Student: The target is a DJ-1/PfpI family protein from Bacteria, and the binder is a 94-residue miniprotein.
Target sequence: MRAGDFDAVFYPGGHGPLWDLAEDAQSIALIEKTFAAKKPPALVCHAPGVLRHAKAPGGEPLVKGRKVTGFTNSEEEGVQLTQVVPFLVEDMLKTNGGEYPKGADWAPFVLTDGALVTGQNPASSEPAAKAMLQLLG
Starting binder: EFRGAYVIFLFRKLPRSSRIAISVFLEGSSSPRGRRIVLEIDFDFSDPEESEERLKEAARRFRKAARERGVADEDAADEVEAVLRAIAEEYRRR

Computed backbone of the complex, before any changes:
């Protein structure tokens, strides 16, 4: 992945990101470089889990003090994977200092905070992509 | 053991045009690094019918590539299609 060649990055949903991608140095660096360059990273559903170890330029968690959302604890319980996933996205975002509002389960819900775009669930994928494209110009 | 695919879209605006270049990477959640799929897709949104056909073809190519690499994940494929549709719709509005 060549972060310097791109104007935006989009991480769609799926449970896989929680195990491998959240710990992947190349993905973390891509997110950090994109955000530091004031270009949009957009993440939907479980994909905000990949922000777990991402840092802002000052060294704090990237999400600290930012409005951010992702797959809710109640949605994870609804798919019966609360005891399976390595961490709950909602809890992780809160623990890292994010301001975590959420909408109703399975309803579209997207937040934009500066360049950071997050969507709650699969219904949020299209509106999150549109929000990212609007930031892209 | 939990298996799934995860996808990353990388976007580049093309200067002085209505086109966006999109690179799509697919990696398996339990697979070794290096099993990624790169699709290069251009959208020219001056022709809505052609753009819709490009969306459909890109989605088919993604699903085929994921199956060939043993990382097929229907939820991930549905998300890819949703993102490509949103791109086509946003540029059609311009």
């Amino acid at each position: 992945m060549r972060a310097g060649d791109f104007d935006a990055v989009f991480y769609p949903g799926g449970h896989g990101p929680l195990w491998d991608l959240a710990e992947d140095a190349q993905s973390i660096a891509l997110i950090e470089k994109t955000f530091a360059a004031k270009k949009p990273p957009a993440l939907v559903c479980h994909a905000p889990g990949v922000l777990r170890h991402a840092k802002a330029p000052g060294g704090e968690p990237l999400v600290k003090g930012r409005k951010v959302t992702g797959f809710t604890n109640s949605e994870e319980e609804g798919v019966q994977l609360t005891q399976v996933v390595p961490f709950l996205v909602e809890d992780m975002l809160k623990t890292n200092g994010g301001e975590y509002p959420k909408g109703a389960d399975w309803a579209p819900f997207v937040l934009t905070d500066g360049a950071l775009v997050t969507g709650q669930n699969p219904a949020s994928s299209e509106p999150a992509a549109k929000a990212m494209l609007q930031l892209l110009g | 053991e939990f298996r799934g695919a995860y996808v990353i879209f990388l976007f580049r605006k093309l200067p002085r045009s209505s086109r966006i270049a999109i690179s799509v990477f697919l990696e398996g959640s339990s697979s070794p690094r290096g099993r990624r799929i790169v699709l290069e897709i251009d959208f020219d949104f001056s022709d809505p019918e052609e753009s819709e056909e490009r969306l459909k073809e890109a989605a088919r190519r993604f699903r085929k590539a994921a199956r060939e690499r043993g990382v097929a994940d229907e939820d991930a494929a549905d998300e890819v299609e949703a993102v490509l549709r949103a791109i086509a719709e946003e540029y059609r509005r311009r």
How does the starting design sit, and how do we know?

Tutor: Nobody has measured binding here; the structures and the effects of every replacement are all output of a structure prediction model. In the modelled complex, the binder's first strand lies along a strand of the target: the backbones of Phe9 and Phe11 hydrogen-bond to the target's Phe10 and to its Asp7 and Ala8. At one end of that strand, the binder's Tyr6 meets the target's Gly16, Pro17, Asp20 and Leu21. The binder's second helix covers target helix residues around Ala129 to Leu133.

Student: Step one pairs p.Phe2His with p.Phe9Leu. Phe2, in the leading loop, rests against the target's His15 and Trp19; Phe9, on the first strand, touches Phe10 and Pro12. What happens?

Tutor: Predicted affinity stays about level, so the starting design remains the running best. His2 loses its steady contacts, plausibly because it is more polar than Phe. Leu9 keeps its backbone bond and Pro12, but no longer leans on Phe10's side chain.

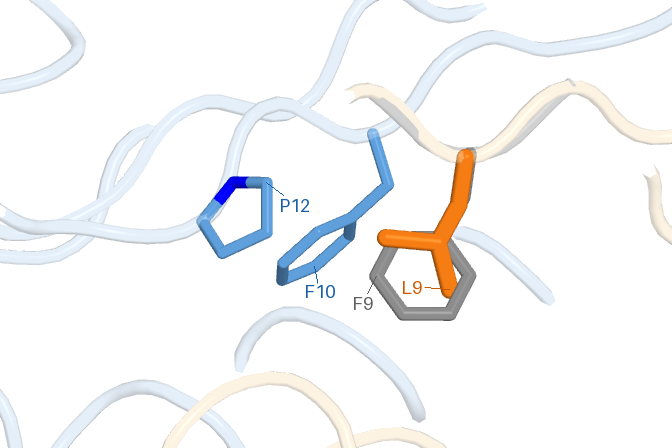
Close-up of p.Phe9Leu, with the old side chain gray, the new one orange, and the target's Phe10 and Pro12 blue. Throughout, dashed lines are the polar contacts of just the one model drawn; the discussion ignores those that don't recur across predictions.

Student: Step two also starts from the original design, combining p.Tyr6Ser with p.Phe9Leu. So Tyr6 gives up that broad contact with Gly16, Pro17, Asp20 and Leu21?

Tutor: It does, yet the pair is predicted to stabilize the complex, and both replacements enter the running best. Ser6 still meets Pro17 and Leu21 and hydrogen-bonds to Asp20; Leu9 touches Phe10 and Pro12. A small polar residue probably suits the spot beside acidic Asp20, though the two changes are not separated.

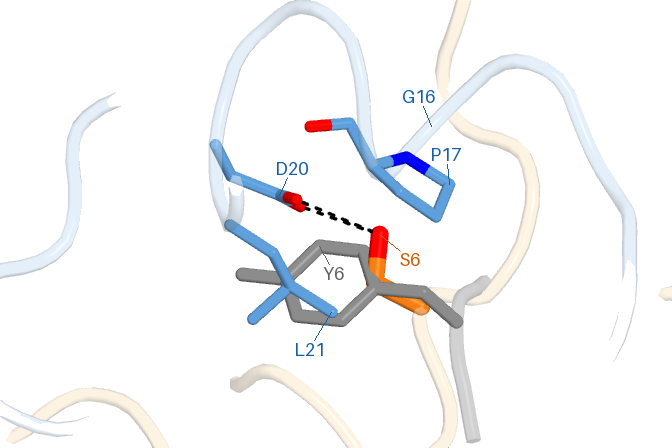
p.Tyr6Ser near the target's Gly16, Pro17, Asp20 and Leu21.

Student: Step three brings p.Ala5Met and p.Phe25Leu. Ala5, in the loop before the first strand, only grazes Pro17, while Phe25, on the second strand, contacts the target's Met1. Does more bulk at 5 help?

Tutor: Not noticeably: the double replacement is expected to leave affinity about unchanged, and it is not kept. Met5 only skims Gly16 and Pro17, and Leu25 still reaches Met1, perhaps because one hydrophobic side chain can stand in for another there.

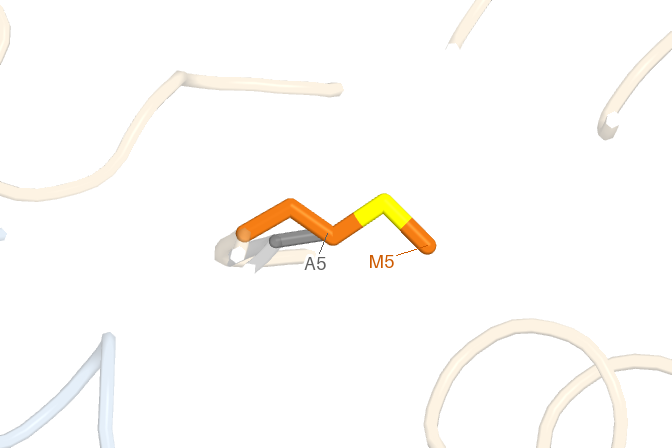
p.Ala5Met in the loop before the first strand, with no target residue close enough to be drawn.

Student: In step four, p.Leu9Ala and p.Arg12Ala trim the first strand. Leu9 touches Phe10 and Pro12; Arg12 lies lightly near Asp5, Phe6 and Asp7.

Tutor: This pair is a far poorer predicted binder, so the running best stands. Ala9 keeps the backbone bond to Phe10 but loses the side-chain contacts, and Ala12 sits much as Arg12 did. The missing hydrophobic bulk at 9 is the likelier cause, though the pairing leaves that open.

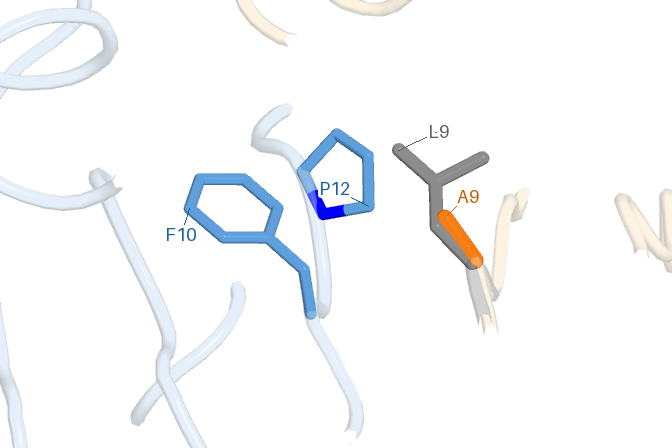
p.Leu9Ala beside the target's Phe10 and Pro12.

Student: Step five joins p.Phe11Ile, mid-strand against Ala8 and Met132, to p.Glu79Gln, at the start of the second helix, where Glu79 hydrogen-bonds to Ser125.

Tutor: Predicted binding barely moves, and the running best is unchanged. Ile11 retains its backbone bonds and side-chain contacts and adds Val9. Gln79 swaps Ser125 for the backbone of Gly13, and also touches Pro122. Ile is still hydrophobic and Gln still polar, which may be why little changes.

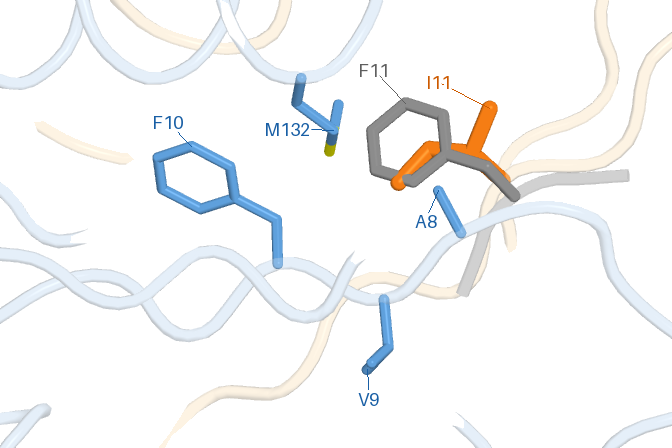
p.Phe11Ile among the target's Ala8, Val9, Phe10 and Met132.

Student: Step six is a single replacement, p.Glu90Gln, late in the second helix, where Glu90 rests on Leu133. Does the charge matter?

Tutor: Apparently not much: predicted affinity is about the same, and Glu90 stays. Gln90 rests on Leu133 too. It is nearly the same size as Glu, so contact there seems not to need the charge.

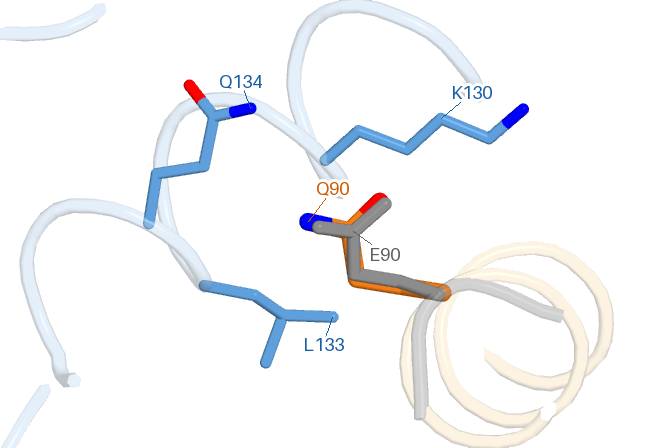
p.Glu90Gln near the target's Lys130, Leu133 and Gln134.

Student: Step seven makes p.Lys13Arg and p.Glu27Arg. At the end of the first strand, Lys13's backbone bonds to Asp7 and its side chain to the backbone of Gly137. Glu27, on the second strand, touches Asp20, a like charge.

Tutor: The complex is predicted to be neither steadier nor weaker, and neither replacement is carried forward. Arg13 repeats both of Lys13's bonds, as a similar positive residue might. Arg27 forms a salt bridge with Asp24, yet no net gain appears.

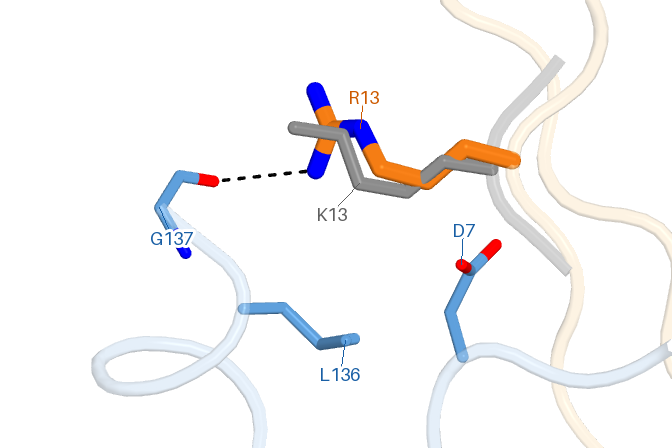
p.Lys13Arg with the target's Asp7, Leu136 and Gly137.

Student: Step eight puts the aromatic back with p.Ser6Tyr, again alongside p.Glu27Arg. Ser6 currently touches Pro17 and Leu21 and bonds to Asp20.

Tutor: Together they are predicted to destabilize the complex, so Ser6 and Glu27 remain. Tyr6 meets Pro17 and Leu21 but lacks the bond to Asp20, while Arg27 again pairs with Asp24. Arg35 loses its own salt bridge to Asp24, perhaps because two positive residues now compete for one acid.

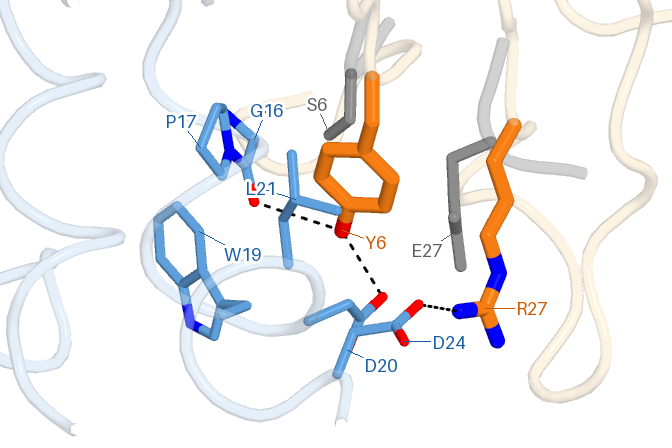
p.Ser6Tyr and p.Glu27Arg near the target's Gly16, Pro17, Trp19, Asp20, Leu21 and Asp24.

Student: Step nine combines p.Ser29Arg, in a loop without steady target contact, with p.Ile87Val, on the second helix, where Ile87 lightly meets Ala129, Met132 and Leu133.

Tutor: That is a better predicted binder, and both replacements join the running best. Arg29 still finds no steady partner. Val87 settles against Leu133, so the slimmer side chain may fit better, but the pair does not show which change matters.

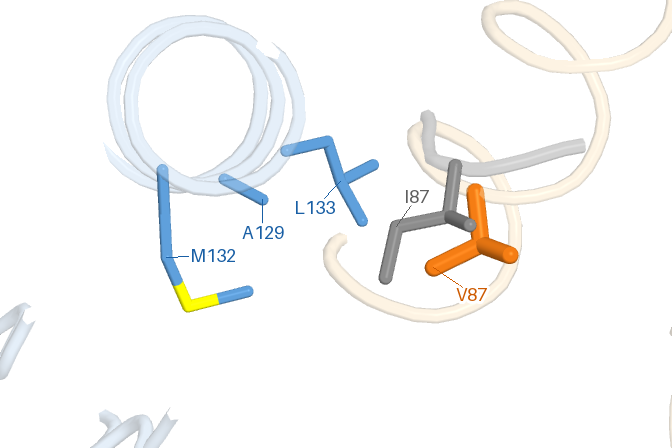
p.Ile87Val facing the target's Ala129, Met132 and Leu133.

Student: Step ten tries p.Arg35Lys and p.Arg93Asn. Arg35, in a loop, has a salt bridge to Asp24 and a hydrogen bond to Gln26; Arg93, near the binder's end, lies close to Lys130, a like charge.

Tutor: Little changes in predicted affinity, and both arginines stay. Lys35 keeps the salt bridge but not the bond to Gln26, and Asn93 has no steady contact. The retained positive charge at 35 may be enough.

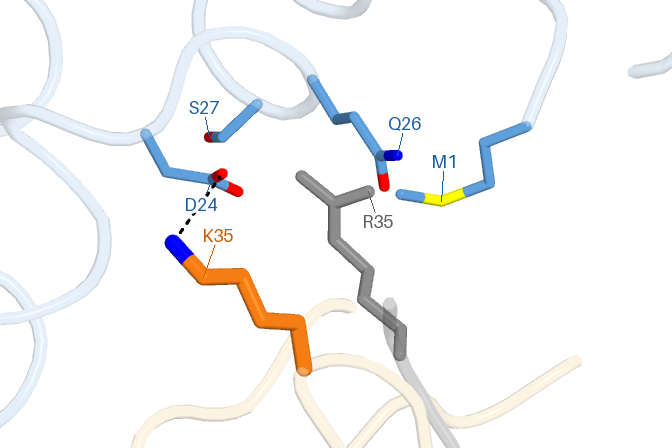
p.Arg35Lys with the target's Met1, Asp24, Gln26 and Ser27.

Student: Step eleven offers p.Pro15Arg, in a loop away from the target, and p.Val83Ile, on the second helix, where Val83 touches Phe10 and Ala129.

Tutor: The result is predicted to be on a par with the running best, which stands. Arg15 gains no steady contact. Ile83 keeps Phe10 and trades Ala129 for Pro12, another hydrophobic contact in place of the one lost.

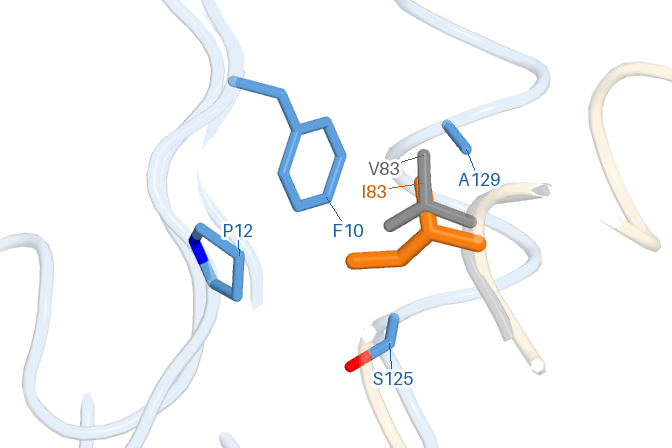
p.Val83Ile near the target's Phe10, Pro12, Ser125 and Ala129.

Student: Step twelve changes only position 13, with p.Lys13Tyr. Lys13 bonds to Asp7 through its backbone and to Gly137's backbone through its side chain, and also touches Leu136.

Tutor: Here the replacement alone is expected to enhance affinity, and Tyr13 joins the running best. Its backbone bond to Asp7 survives, and its side chain now rests on Asp7, Leu136 and Gly137. The broad aromatic ring probably offers more contact surface than Lys.

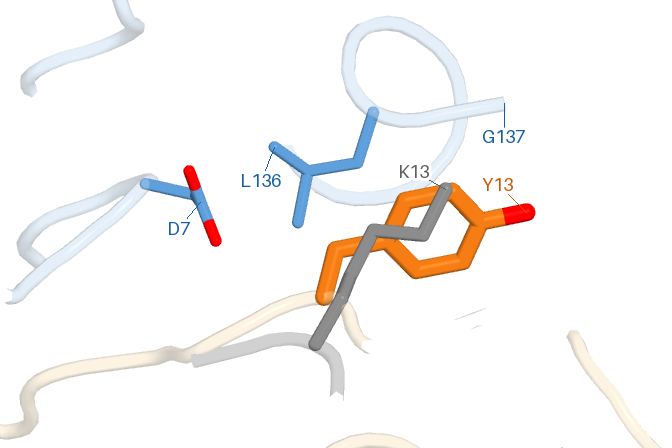
p.Lys13Tyr with the target's Asp7, Leu136 and Gly137.

Student: Step thirteen has p.Glu1Ser, at the free end without steady contact, and p.Val7Leu, on the first strand, where Val7 touches Pro12.

Tutor: The complex is predicted to be strongly destabilized, so neither is kept. Ser1 remains without contact and Leu7 still touches Pro12, so the contacts at these positions do not explain the drop. Leu's extra size may fit poorly, but that is only a possibility.

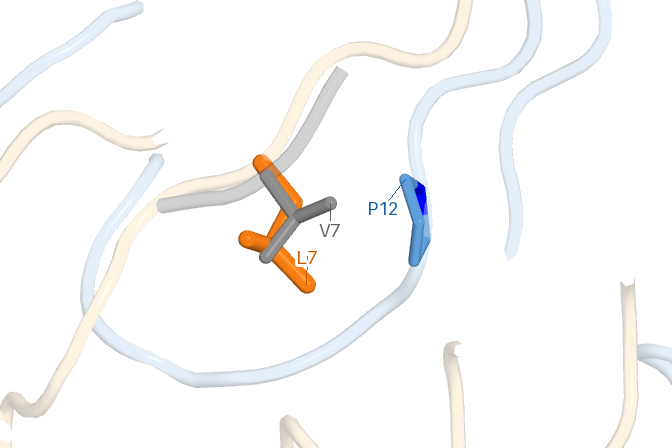
p.Val7Leu beside the target's Pro12.

Student: Step fourteen is p.Ile37Asp, on the third strand, with no steady target contact. Does adding a charge there matter?

Tutor: Expected affinity hardly shifts, and Ile37 stays. Asp37 has no steady target contact either, which fits a small effect.

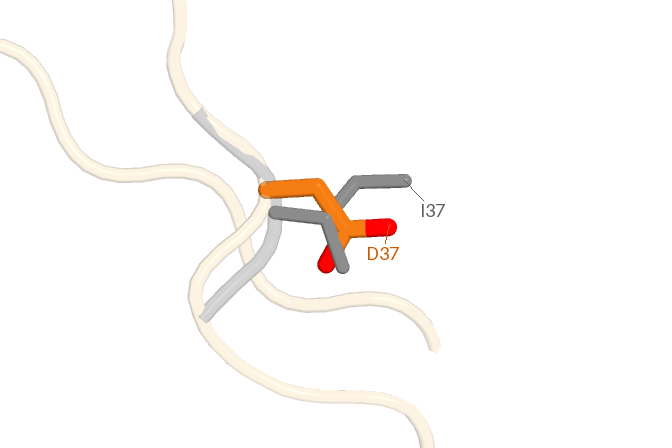
p.Ile37Asp on the third strand, with no target residue close enough to be drawn.

Student: Step fifteen revisits the second helix with p.Glu90Asp. Glu90 rests on Leu133, and Asp keeps the charge.

Tutor: Keeping the charge does not rescue it: this is a far poorer predicted binder, and Glu90 is retained. Asp90 still touches Leu133, but contacts elsewhere disappear, including Arg85's salt bridge to Glu126. Since Gln90 is tolerated, Asp's shorter side chain is a likelier culprit than charge.

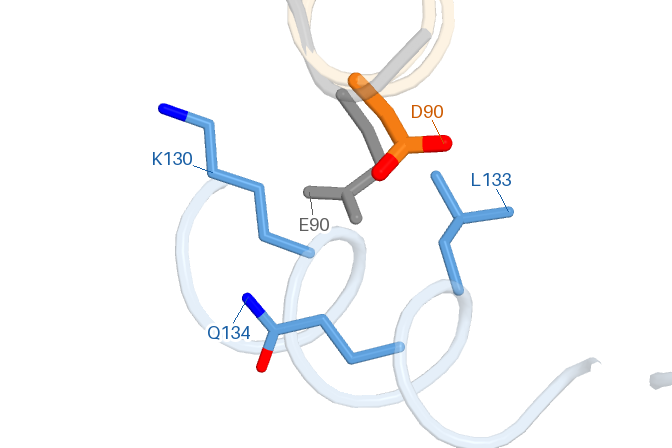
p.Glu90Asp near the target's Lys130, Leu133 and Gln134.

Student: Step sixteen is the small p.Gly4Ala, in the leading loop, where Gly4 just brushes Gly16.

Tutor: Small as it is, it is expected to reduce affinity, and Gly4 stays. Ala4 comes near His15, Gly16 and Asp20, so it loses no contact of its own. Phe2 and Arg12 each shift a contact, but that does not settle the cause.

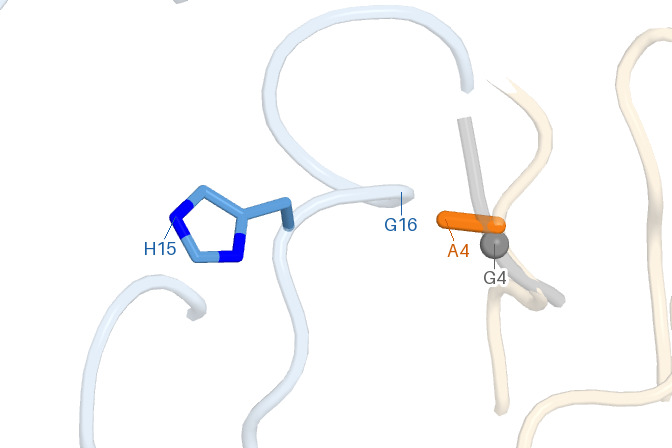
p.Gly4Ala near the target's His15 and Gly16.

Student: Step seventeen pairs p.Tyr13Lys with p.Glu79Gln. Tyr13 covers Asp7, Leu136 and Gly137; Glu79 touches Pro12 and bonds to Ser125 and to Gly13's backbone.

Tutor: The pair is predicted to destabilize the complex, leaving the running best intact. Lys13 keeps the backbone bond and Leu136 but loses side-chain contact with Asp7 and Gly137. Gln79 keeps both its bonds. Losing the aromatic ring is the likelier reason, in line with step twelve.

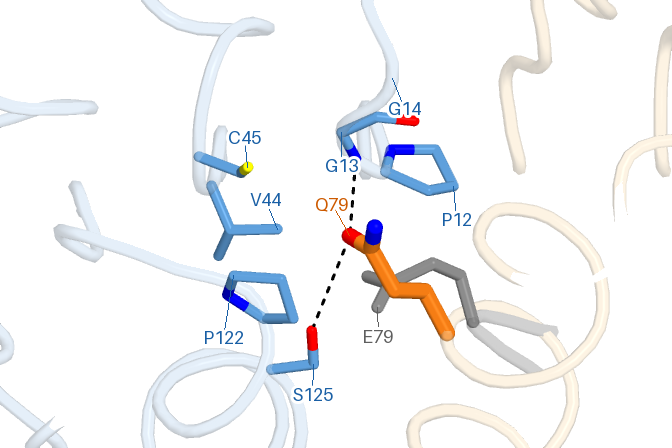
p.Glu79Gln around the target's Pro12, Gly13, Gly14, Val44, Cys45, Pro122 and Ser125.

Student: Step eighteen repeats p.Val83Ile, this time with p.Lys64Glu, on the first helix away from the target. Val83 again touches Phe10 and Ala129.

Tutor: Once more, predicted affinity is about the same, and neither is adopted. Glu64 makes no steady contact, and Ile83 again exchanges Ala129 for Pro12. Position 83 seems to accept either hydrophobic side chain.

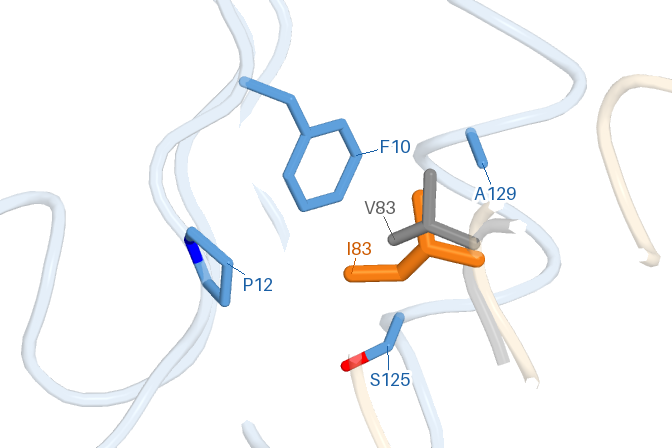
p.Val83Ile, here made with p.Lys64Glu, near the target's Phe10, Pro12, Ser125 and Ala129.

Student: So which design is the overall best?

Tutor: The one from step twelve, carrying p.Tyr6Ser, p.Phe9Leu, p.Lys13Tyr, p.Ser29Arg and p.Ile87Val. It is a far better predicted binder than the starting design.
Final binder: EFRGASVILLFRYLPRSSRIAISVFLEGRSSPRGRRIVLEIDFDFSDPEESEERLKEAARRFRKAARERGVADEDAADEVEAVLRAVAEEYRRR

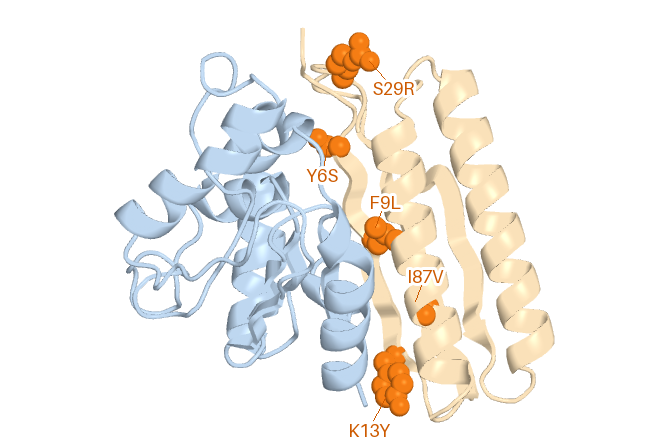
The whole final complex, target pale blue and binder pale orange, with the side chains that differ from the start as orange spheres.

Student: What does this target want from a binder, then?

Tutor: The predictions favor a first strand that pairs with the target's strand from Asp7 to Phe10 and carries fitted side chains. Position 13 has the clearest lesson: an aromatic Tyr over Asp7, Leu136 and Gly137 is favored over Lys. Position 9 appears to want hydrophobic bulk such as Leu, not Ala, and position 6 a small polar Ser near Asp20 rather than Tyr, though those changes always came with others. Position 11 takes Phe or Ile.

On the second helix, 83 accepts Val or Ile against Phe10, and Val87 meets Leu133. Position 90 favors the length of Glu or Gln; Asp is best avoided. Position 79 seems to do well with a polar Glu or Gln near Gly13 and Ser125, and 35 with a positive charge facing Asp24.

Be wary of altering Gly4, and of enlarging Val7, where the evidence is tangled with a second change. A new salt bridge is no guarantee either: Arg27 makes one with Asp24, without any predicted gain.